Substitutions in a nanobody against a Bacteroidota transporter

The target was a transporter from Bacteroidota, possibly a single domain of the full protein.

Target sequence: MKLKKITVVILFIITSNFIKAQQFNSDNYVTMPHGTGTFVITTGERDAMISTVFTLLKNFEFNIQANLYWEDRANNIPNRYTTNVFGKYMFWENKQKNGGAAVFLGIGKSPGYFTIDKYSDMQKNYWTAVPVSIPFLNTVFWDIMPGAMVNFDYNDENVRTTAWGFTYSTRLAIYKVIPETAIVGEIFGTEGKAYSQPEYKVGLRWEPNSWIVLAGTYGAALNGNKGAGFELGIVIFTPSFLKKDFIKNNVMTY

The site spanned several strands and their neighbouring loops, mixing aromatic side chains with polar and charged ones. The binder was a 122-residue nanobody, numbered sequentially rather than by an antibody scheme.

Starting nanobody: QVQLQESGGGLVQAGGSLRLSCAASGRTFSIQDMGWFRQAPGKEREFVAAVNWDGGKTYNADSVKGRFTISRDNAKNTVSLQMNSLKPEDTAVYYCAAKTFNARTMSPDIYWGQGTQVTVSS

Predicted structure:
Amino acid sequence: MKLKKITVVILFIITSNFIKAQQFNSDNYVTMPHGTGTFVITTGERDAMISTVFTLLKNFEFNIQANLYWEDRANNIPNRYTTNVFGKYMFWENKQKNGGAAVFLGIGKSPGYFTIDKYSDMQKNYWTAVPVSIPFLNTVFWDIMPGAMVNFDYNDENVRTTAWGFTYSTRLAIYKVIPETAIVGEIFGTEGKAYSQPEYKVGLRWEPNSWIVLAGTYGAALNGNKGAGFELGIVIFTPSFLKKDFIKNNVMTY
Amino acid sequence: QVQLQESGGGLVQAGGSLRLSCAASGRTFSIQDMGWFRQAPGKEREFVAAVNWDGGKTYNADSVKGRFTISRDNAKNTVSLQMNSLKPEDTAVYYCAAKTFNARTMSPDIYWGQGTQVTVSS
Repeated sequence: MKLKKITVVILFIITSNFIKAQQFNSDNYVTMPHGTGTFVITTGERDAMISTVFTLLKNFEFNIQANLYWEDRANNIPNRYTTNVFGKYMFWENKQKNGGAAVFLGIGKSPGYFTIDKYSDMQKNYWTAVPVSIPFLNTVFWDIMPGAMVNFDYNDENVRTTAWGFTYSTRLAIYKVIPETAIVGEIFGTEGKAYSQPEYKVGLRWEPNSWIVLAGTYGAALNGNKGAGFELGIVIFTPSFLKKDFIKNNVMTY
Repeated sequence: QVQLQESGGGLVQAGGSLRLSCAASGRTFSIQDMGWFRQAPGKEREFVAAVNWDGGKTYNADSVKGRFTISRDNAKNTVSLQMNSLKPEDTAVYYCAAKTFNARTMSPDIYWGQGTQVTVSS
């Protein structure tokens, strides 16, 4: 009975609010059910990503993520990687439970140069974002995710550099044109000294069952420069592995 | 948009010097890290030199250490490569590159210039 109840809850949440970031830059407001885990793997033309998500507290997700990047062999640029640890907290949900808002807070490290850096020499990244999800119909969802970031490059020569950025991301998801599939498009980028060009991704997300999501996407810059290119992604959801709530739900609701 | 335009290439005798310049245009915000790469015919593109966004930290490939100096002028959005004691093996197309980051994923993006030919005769 407990496993069957958890399966039904997971199925309901997966089918009703089922867009995780995956290879998309934008995310929705939703956190996964208490006591669950989520595994995300993306691979593509220029990158691969793995993310592990733990939902140990109600409305809160903890994420550990790593990315690997490579360039065309003709460019002979070393493979580079990033690390990121972040939390997501859902602080508002509408009465229909199909829209709401959350907040991200994250820290990470990334290469500062074209060469391979020691991990200790990599830039420190701090970021926040506020995904807001707006339903138009029971089949169309709009996510808007403004944010901010700061990159610190503290080298061993006592040079300190700091780059601020305002991040923007917006995503539209259209369901029910194809069974169990969403058509998804997004535009994202960064303004400021931490500048990144405006990019788009478009693709399909397919939900063949209650515990797997598959996605195929193509991404590029709006000006025709390279973006992410083609990417394939998988999300795997676990059943609940917590027997008791560590924090009572009625403390978090008013 | 960020666009890069190299200049200063040409023919030079071995032992001579050239100064390459790269202008970034389109946006007033600084390009993050800047660098130079080169590609000789039939060879892979190779790293030459890089400088961080504030100009305070530079890196050189071992093959050009002590001979090439990278510098930048953020007021003009330019990066320069002073190449001294040139050798025939320095003959290549030299590319300016700029590195930025994707906001959310912290993934690096690289913008390339069109390249400028440097030929060192013996």

In the starting model, the target's Y113 and F114 lay against residues from all three CDRs and the framework. The nanobody's CDR3 also reached target Y69, R80 and M149, while its framework met N75, N76 and I77. Every structure and every effect on binding described here came from computation, not experiment.

Trial 1. K99E, in CDR3, was predicted to strengthen binding. The lysine had sat near the target's R80, a like charge, and hydrogen-bonded to the backbone of P111. Glutamate gave up that bond but formed a salt bridge with R80 and still packed against Y113 and F114. Turning repulsion into attraction probably explained the gain, and this variant became the running best.

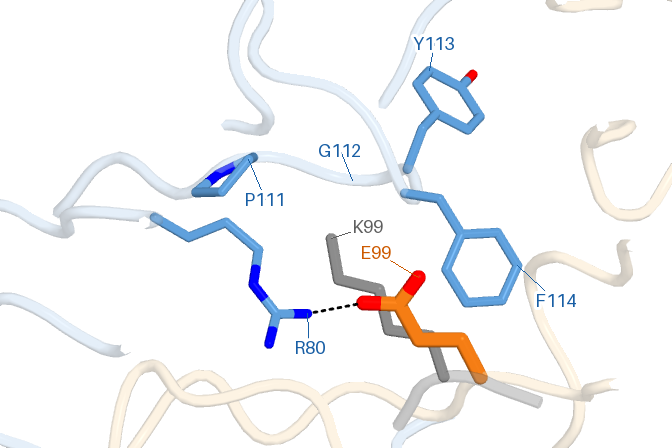
K99E beside target R80, P111, Y113 and F114, with the old side chain gray, the new one orange and the target's residues blue. Throughout, dashed lines are the polar contacts of just the one model drawn; the description keeps to bonds found in a majority of the models.

Trial 2. G56R, in CDR2, ranked about level with the running best. Glycine had only grazed the target's N155 and D156. Arginine might have paired with that aspartate, but it found no stable partner, a reminder that a nearby opposite charge does not guarantee a salt bridge. The substitution was not kept.

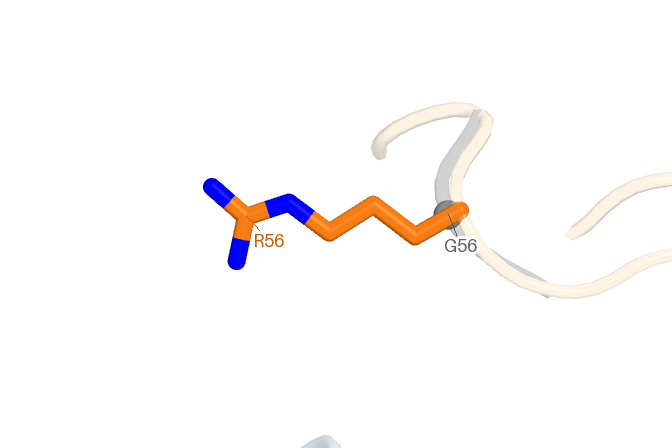
G56R, with the old binder overlaid on the new pose and no target residue near enough to draw.

Trial 3. I31E in CDR1, G56I in CDR2 and E99P in CDR3 together came out behind in the prediction. I31 had made no lasting contact and G56 very little, whereas E99 had held the salt bridge to target R80. The variant could not be placed reliably, so its contacts were unknown. Proline lacks both the charge and the backbone NH of glutamate, making E99P a plausible but unproven cause. All three were dropped.

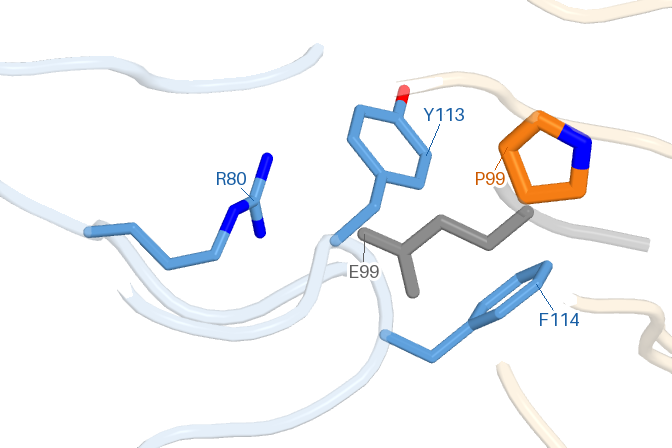
E99P with target R80, Y113 and F114.

Trial 4. D33A in CDR1, with F101W and M106P in CDR3, ranked far better, and the pose shifted. F101 had rested on target M149 and N151; the larger tryptophan spread across Q123, N151, D153, T161, T162, A163, K193 and A194. Alanine at 33 lost the aspartate's hydrogen bond to the Y113 backbone but still touched F114. Position 106 moved from target N125 to A228, and proline may have stiffened the loop. The broad tryptophan contact was the most visible gain, though no substitution was tested alone. All three entered the running best.

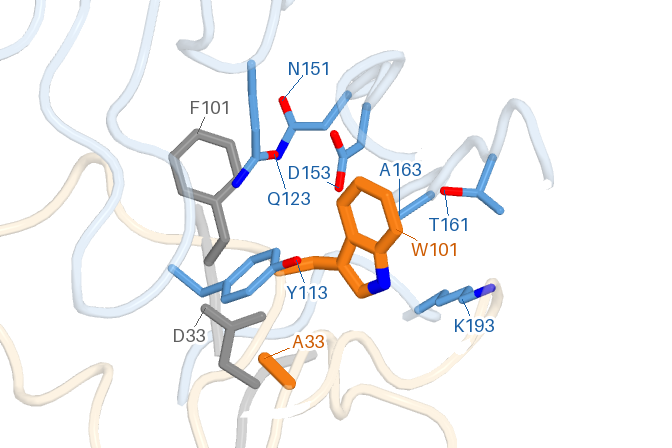
F101W and D33A among target Y113, Q123, N151, D153, T161, A163 and K193.

Trial 5. S30I in CDR1 and P106E in CDR3 were predicted to weaken binding greatly. S30 had hydrogen-bonded to the backbone of target K193, which an isoleucine side chain cannot do, and P106 had packed against A228. No dependable pose emerged. A flexible, charged residue in place of proline may have unsettled CDR3, but the two effects could not be separated, and the pair was discarded.

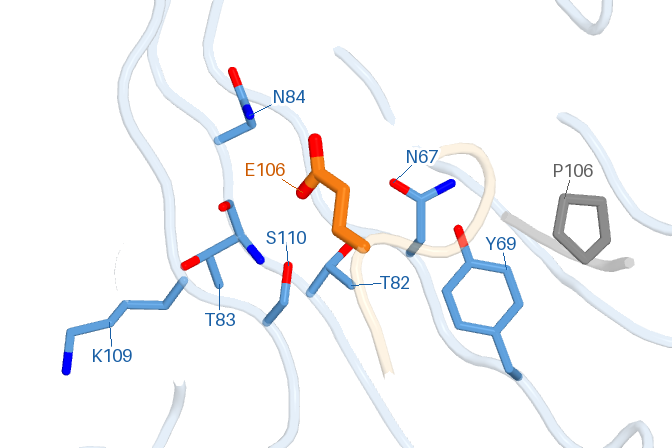
P106E overlaid on the earlier design's pose, near target N67, Y69, T82, N84 and K109.

Trial 6. N102H, P106T and I110A, all in CDR3, ranked worse. Histidine replaced a lightly engaged asparagine, meeting target S110 and bonding through its backbone to N151. However, threonine lost the proline's contact with A228, and alanine hardly reached I77, where isoleucine had packed. The nanobody's G56 and K57 also lost their backbone hydrogen bonds to target D156. These losses apparently outweighed the gains, and the running best stood.

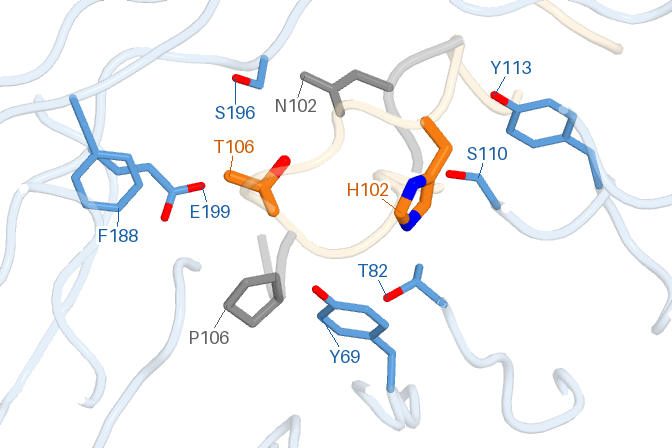
N102H and P106T with target Y69, T82, S110, Y113, F188, S196 and E199.

Trial 7. With N52F in CDR2 and E99M in CDR3, the design fell far behind in the prediction. N52 had brushed target D153 and D156, whereas phenylalanine packed against Y113 and V159. In the running best, E99 now hydrogen-bonded to the F114 backbone rather than pairing with R80; methionine kept its aromatic neighbours but lost that bond. The CDR2 backbone bonds to D156 disappeared too. Added hydrophobic contact seemed a poor exchange for these polar links, and neither substitution was retained.

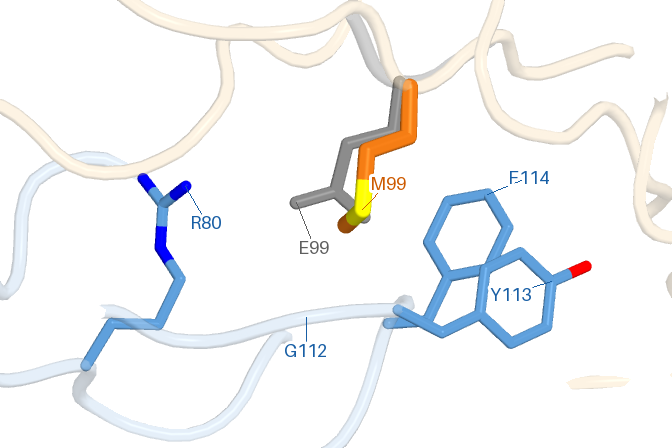
E99M next to target R80, G112, Y113 and F114.

Trial 8. G35S in CDR1 and P108L in CDR3 were predicted to destabilize the complex. Glycine had skimmed target F114, and serine made no consistent contact. Proline had lightly touched E71, Q197 and K226, while leucine leaned on R80. Elsewhere, the nanobody's A50 left F114 and the CDR2 bonds to D156 were lost. Replacing glycine and proline can alter backbone shape, which might explain those distant effects. Both substitutions were set aside.

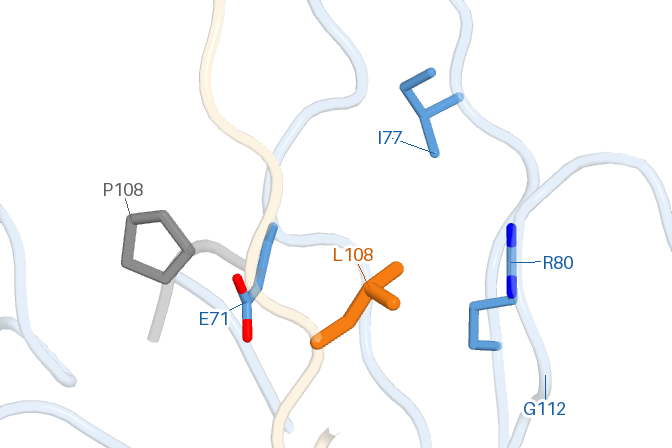
P108L near target E71, I77, R80 and G112, with the old binder overlaid on the new pose.

Trial 9. F29D, in CDR1, left the prediction essentially unchanged. Phenylalanine had packed against target K193. Aspartate only grazed G192 and K193, forming no salt bridge, and the neighbouring S30 lost its hydrogen bond to the K193 backbone. Those contacts seemed to contribute little, and the running best stayed as it was.

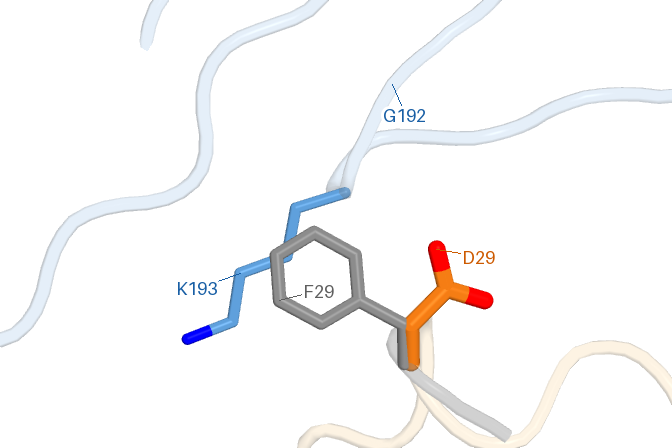
F29D beside target G192 and K193.

Trial 10. E99I and P106M, both in CDR3, ranked far worse. They removed the glutamate that had bonded to the backbone of target F114 and the proline that had rested on A228, and the resulting pose was too uncertain to interpret. Methionine had occupied position 106 at the start, so this partly undid trial 4, but either substitution could have been responsible. Neither was carried forward.

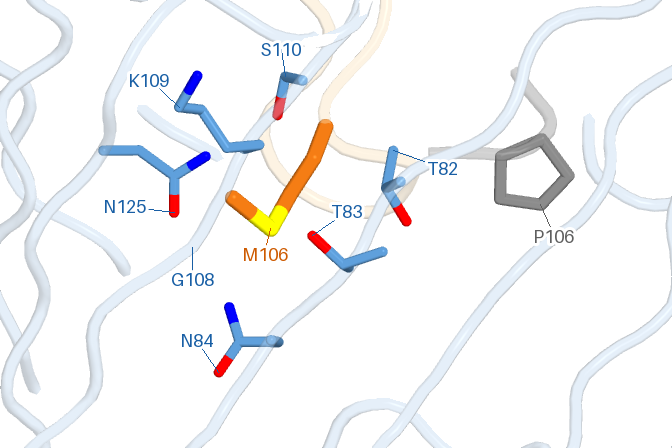
P106M overlaid on the earlier design's pose, near target T82, N84, G108, K109, S110 and N125.

Trial 11. F29D in CDR1, this time with D109N in CDR3, came out ahead in the prediction. D109 had formed a salt bridge with target R80 but also lay close to the acidic E71. Neutral asparagine hydrogen-bonded to R80 and packed against it without that repulsion, and the nanobody's N102 gained a bond to the A194 backbone. Aspartate at 29 behaved as in trial 9, where it had made little difference alone, so D109N was the likely source of the gain. Both joined the running best.

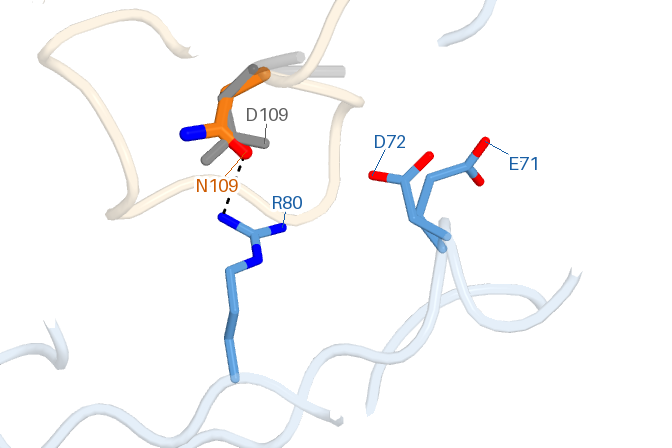
D109N with target E71, D72 and R80.

Trial 12. Q32R in CDR1, G55D in CDR2 and N109D in CDR3 were predicted to weaken binding sharply, and the pose moved. Arginine traded the glutamine's hydrogen bond to target Q123 for a salt bridge with D153. Aspartate at 55, replacing a barely engaged glycine, bonded to N155. Aspartate at 109 lost the hydrogen bond to R80 and sat near another acid, E199. The nanobody's W101 also lost its hydrogen bond to N151 and its packing on T162. New salt bridges, including ones from binder K57 and E99, evidently did not compensate, and the set was rejected.

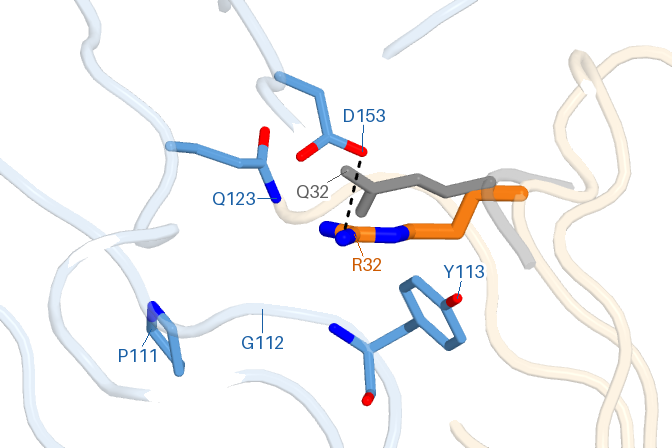
Q32R among target P111, G112, Y113, Q123 and D153.

Trial 13. A33N in CDR1 and G55D in CDR2 made no clear difference to the ranking. Position 33 moved from target Y113 to F114. Aspartate at 55 went beyond the glycine's glancing contacts, forming a salt bridge with R160 and packing against T161. However, the nanobody's K57 now lay near R160, a like charge, and its R45, K57 and E99 each lost hydrogen bonding. Gains and losses may have cancelled, and the running best was unchanged.

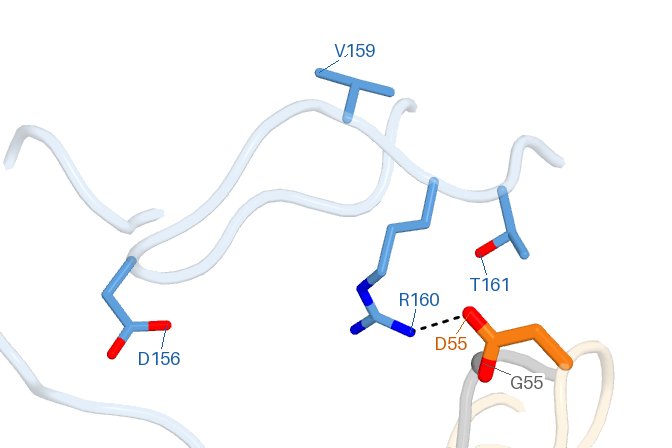
G55D beside target D156, V159, R160 and T161.

Trial 14. N102T and S107A, both in CDR3, ranked worse. N102 had packed against target M149 and hydrogen-bonded to T190 and the A194 backbone; threonine instead met S110 and made a backbone bond to N151. S107 had hydrogen-bonded to E199 and touched G227, and alanine, lacking the hydroxyl, kept only faint contacts. Losing these well-matched polar partners probably accounted for the decline, and neither substitution was adopted.

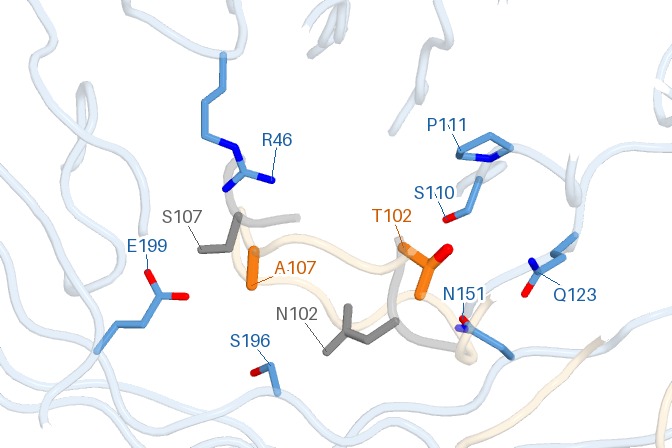
N102T and S107A with target R46, S110, Q123, N151, S196 and E199.

Trial 15. A98L, in CDR3, was predicted to destabilize the complex. Alanine and leucine alike scarcely touched target F114, so direct contacts did not explain the result. Further along the loop, W101 lost its backbone bond to target N151, and N102 swapped its bond to A194 for one to N151. The extra bulk may have rearranged CDR3, and alanine was retained.

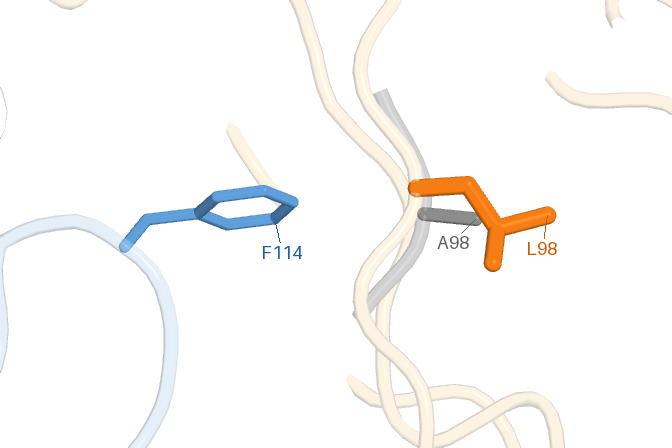
A98L next to target F114.

The best design overall was that of trial 11, carrying F29D, D33A, K99E, F101W, M106P and D109N. It ranked far better than the start, and its interface was predicted with confidence.

Final nanobody: QVQLQESGGGLVQAGGSLRLSCAASGRTDSIQAMGWFRQAPGKEREFVAAVNWDGGKTYNADSVKGRFTISRDNAKNTVSLQMNSLKPEDTAVYYCAAETWNARTPSPNIYWGQGTQVTVSS

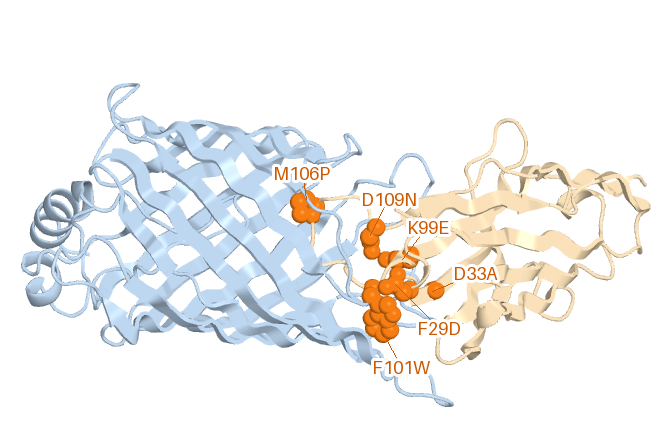
The whole final complex, with the target pale blue, the binder pale orange and the side chains that differ from the start as orange spheres.

The predictions favored a binder that surrounded the target's Y113 and F114, using Q32, A33, F37, A50, Y59, A97, E99 and I110, while its framework held the N75 to I77 loop. In CDR3 they favored glutamate over lysine at 99 and neutral asparagine at 109, between the target's basic R80 and nearby acids. They also favored a large aromatic at 101, against target N151, D153, T161 to A163 and K193, and proline at 106, although those two arrived together with D33A. Small polar side chains at 102 and 107 suited target T190 and E199, and the CDR2 backbone at 56 and 57 engaged D156.

The predictions argued against bulk at 98 and against combinations that replaced E99 or P106, loosened CDR2 from D156, or gained salt bridges while disturbing W101. Positions 29, 33, 55 and 56 tolerated some change. Above all, the modelled interface favored keeping CDR3's shape and polar partners while avoiding like charges at close range.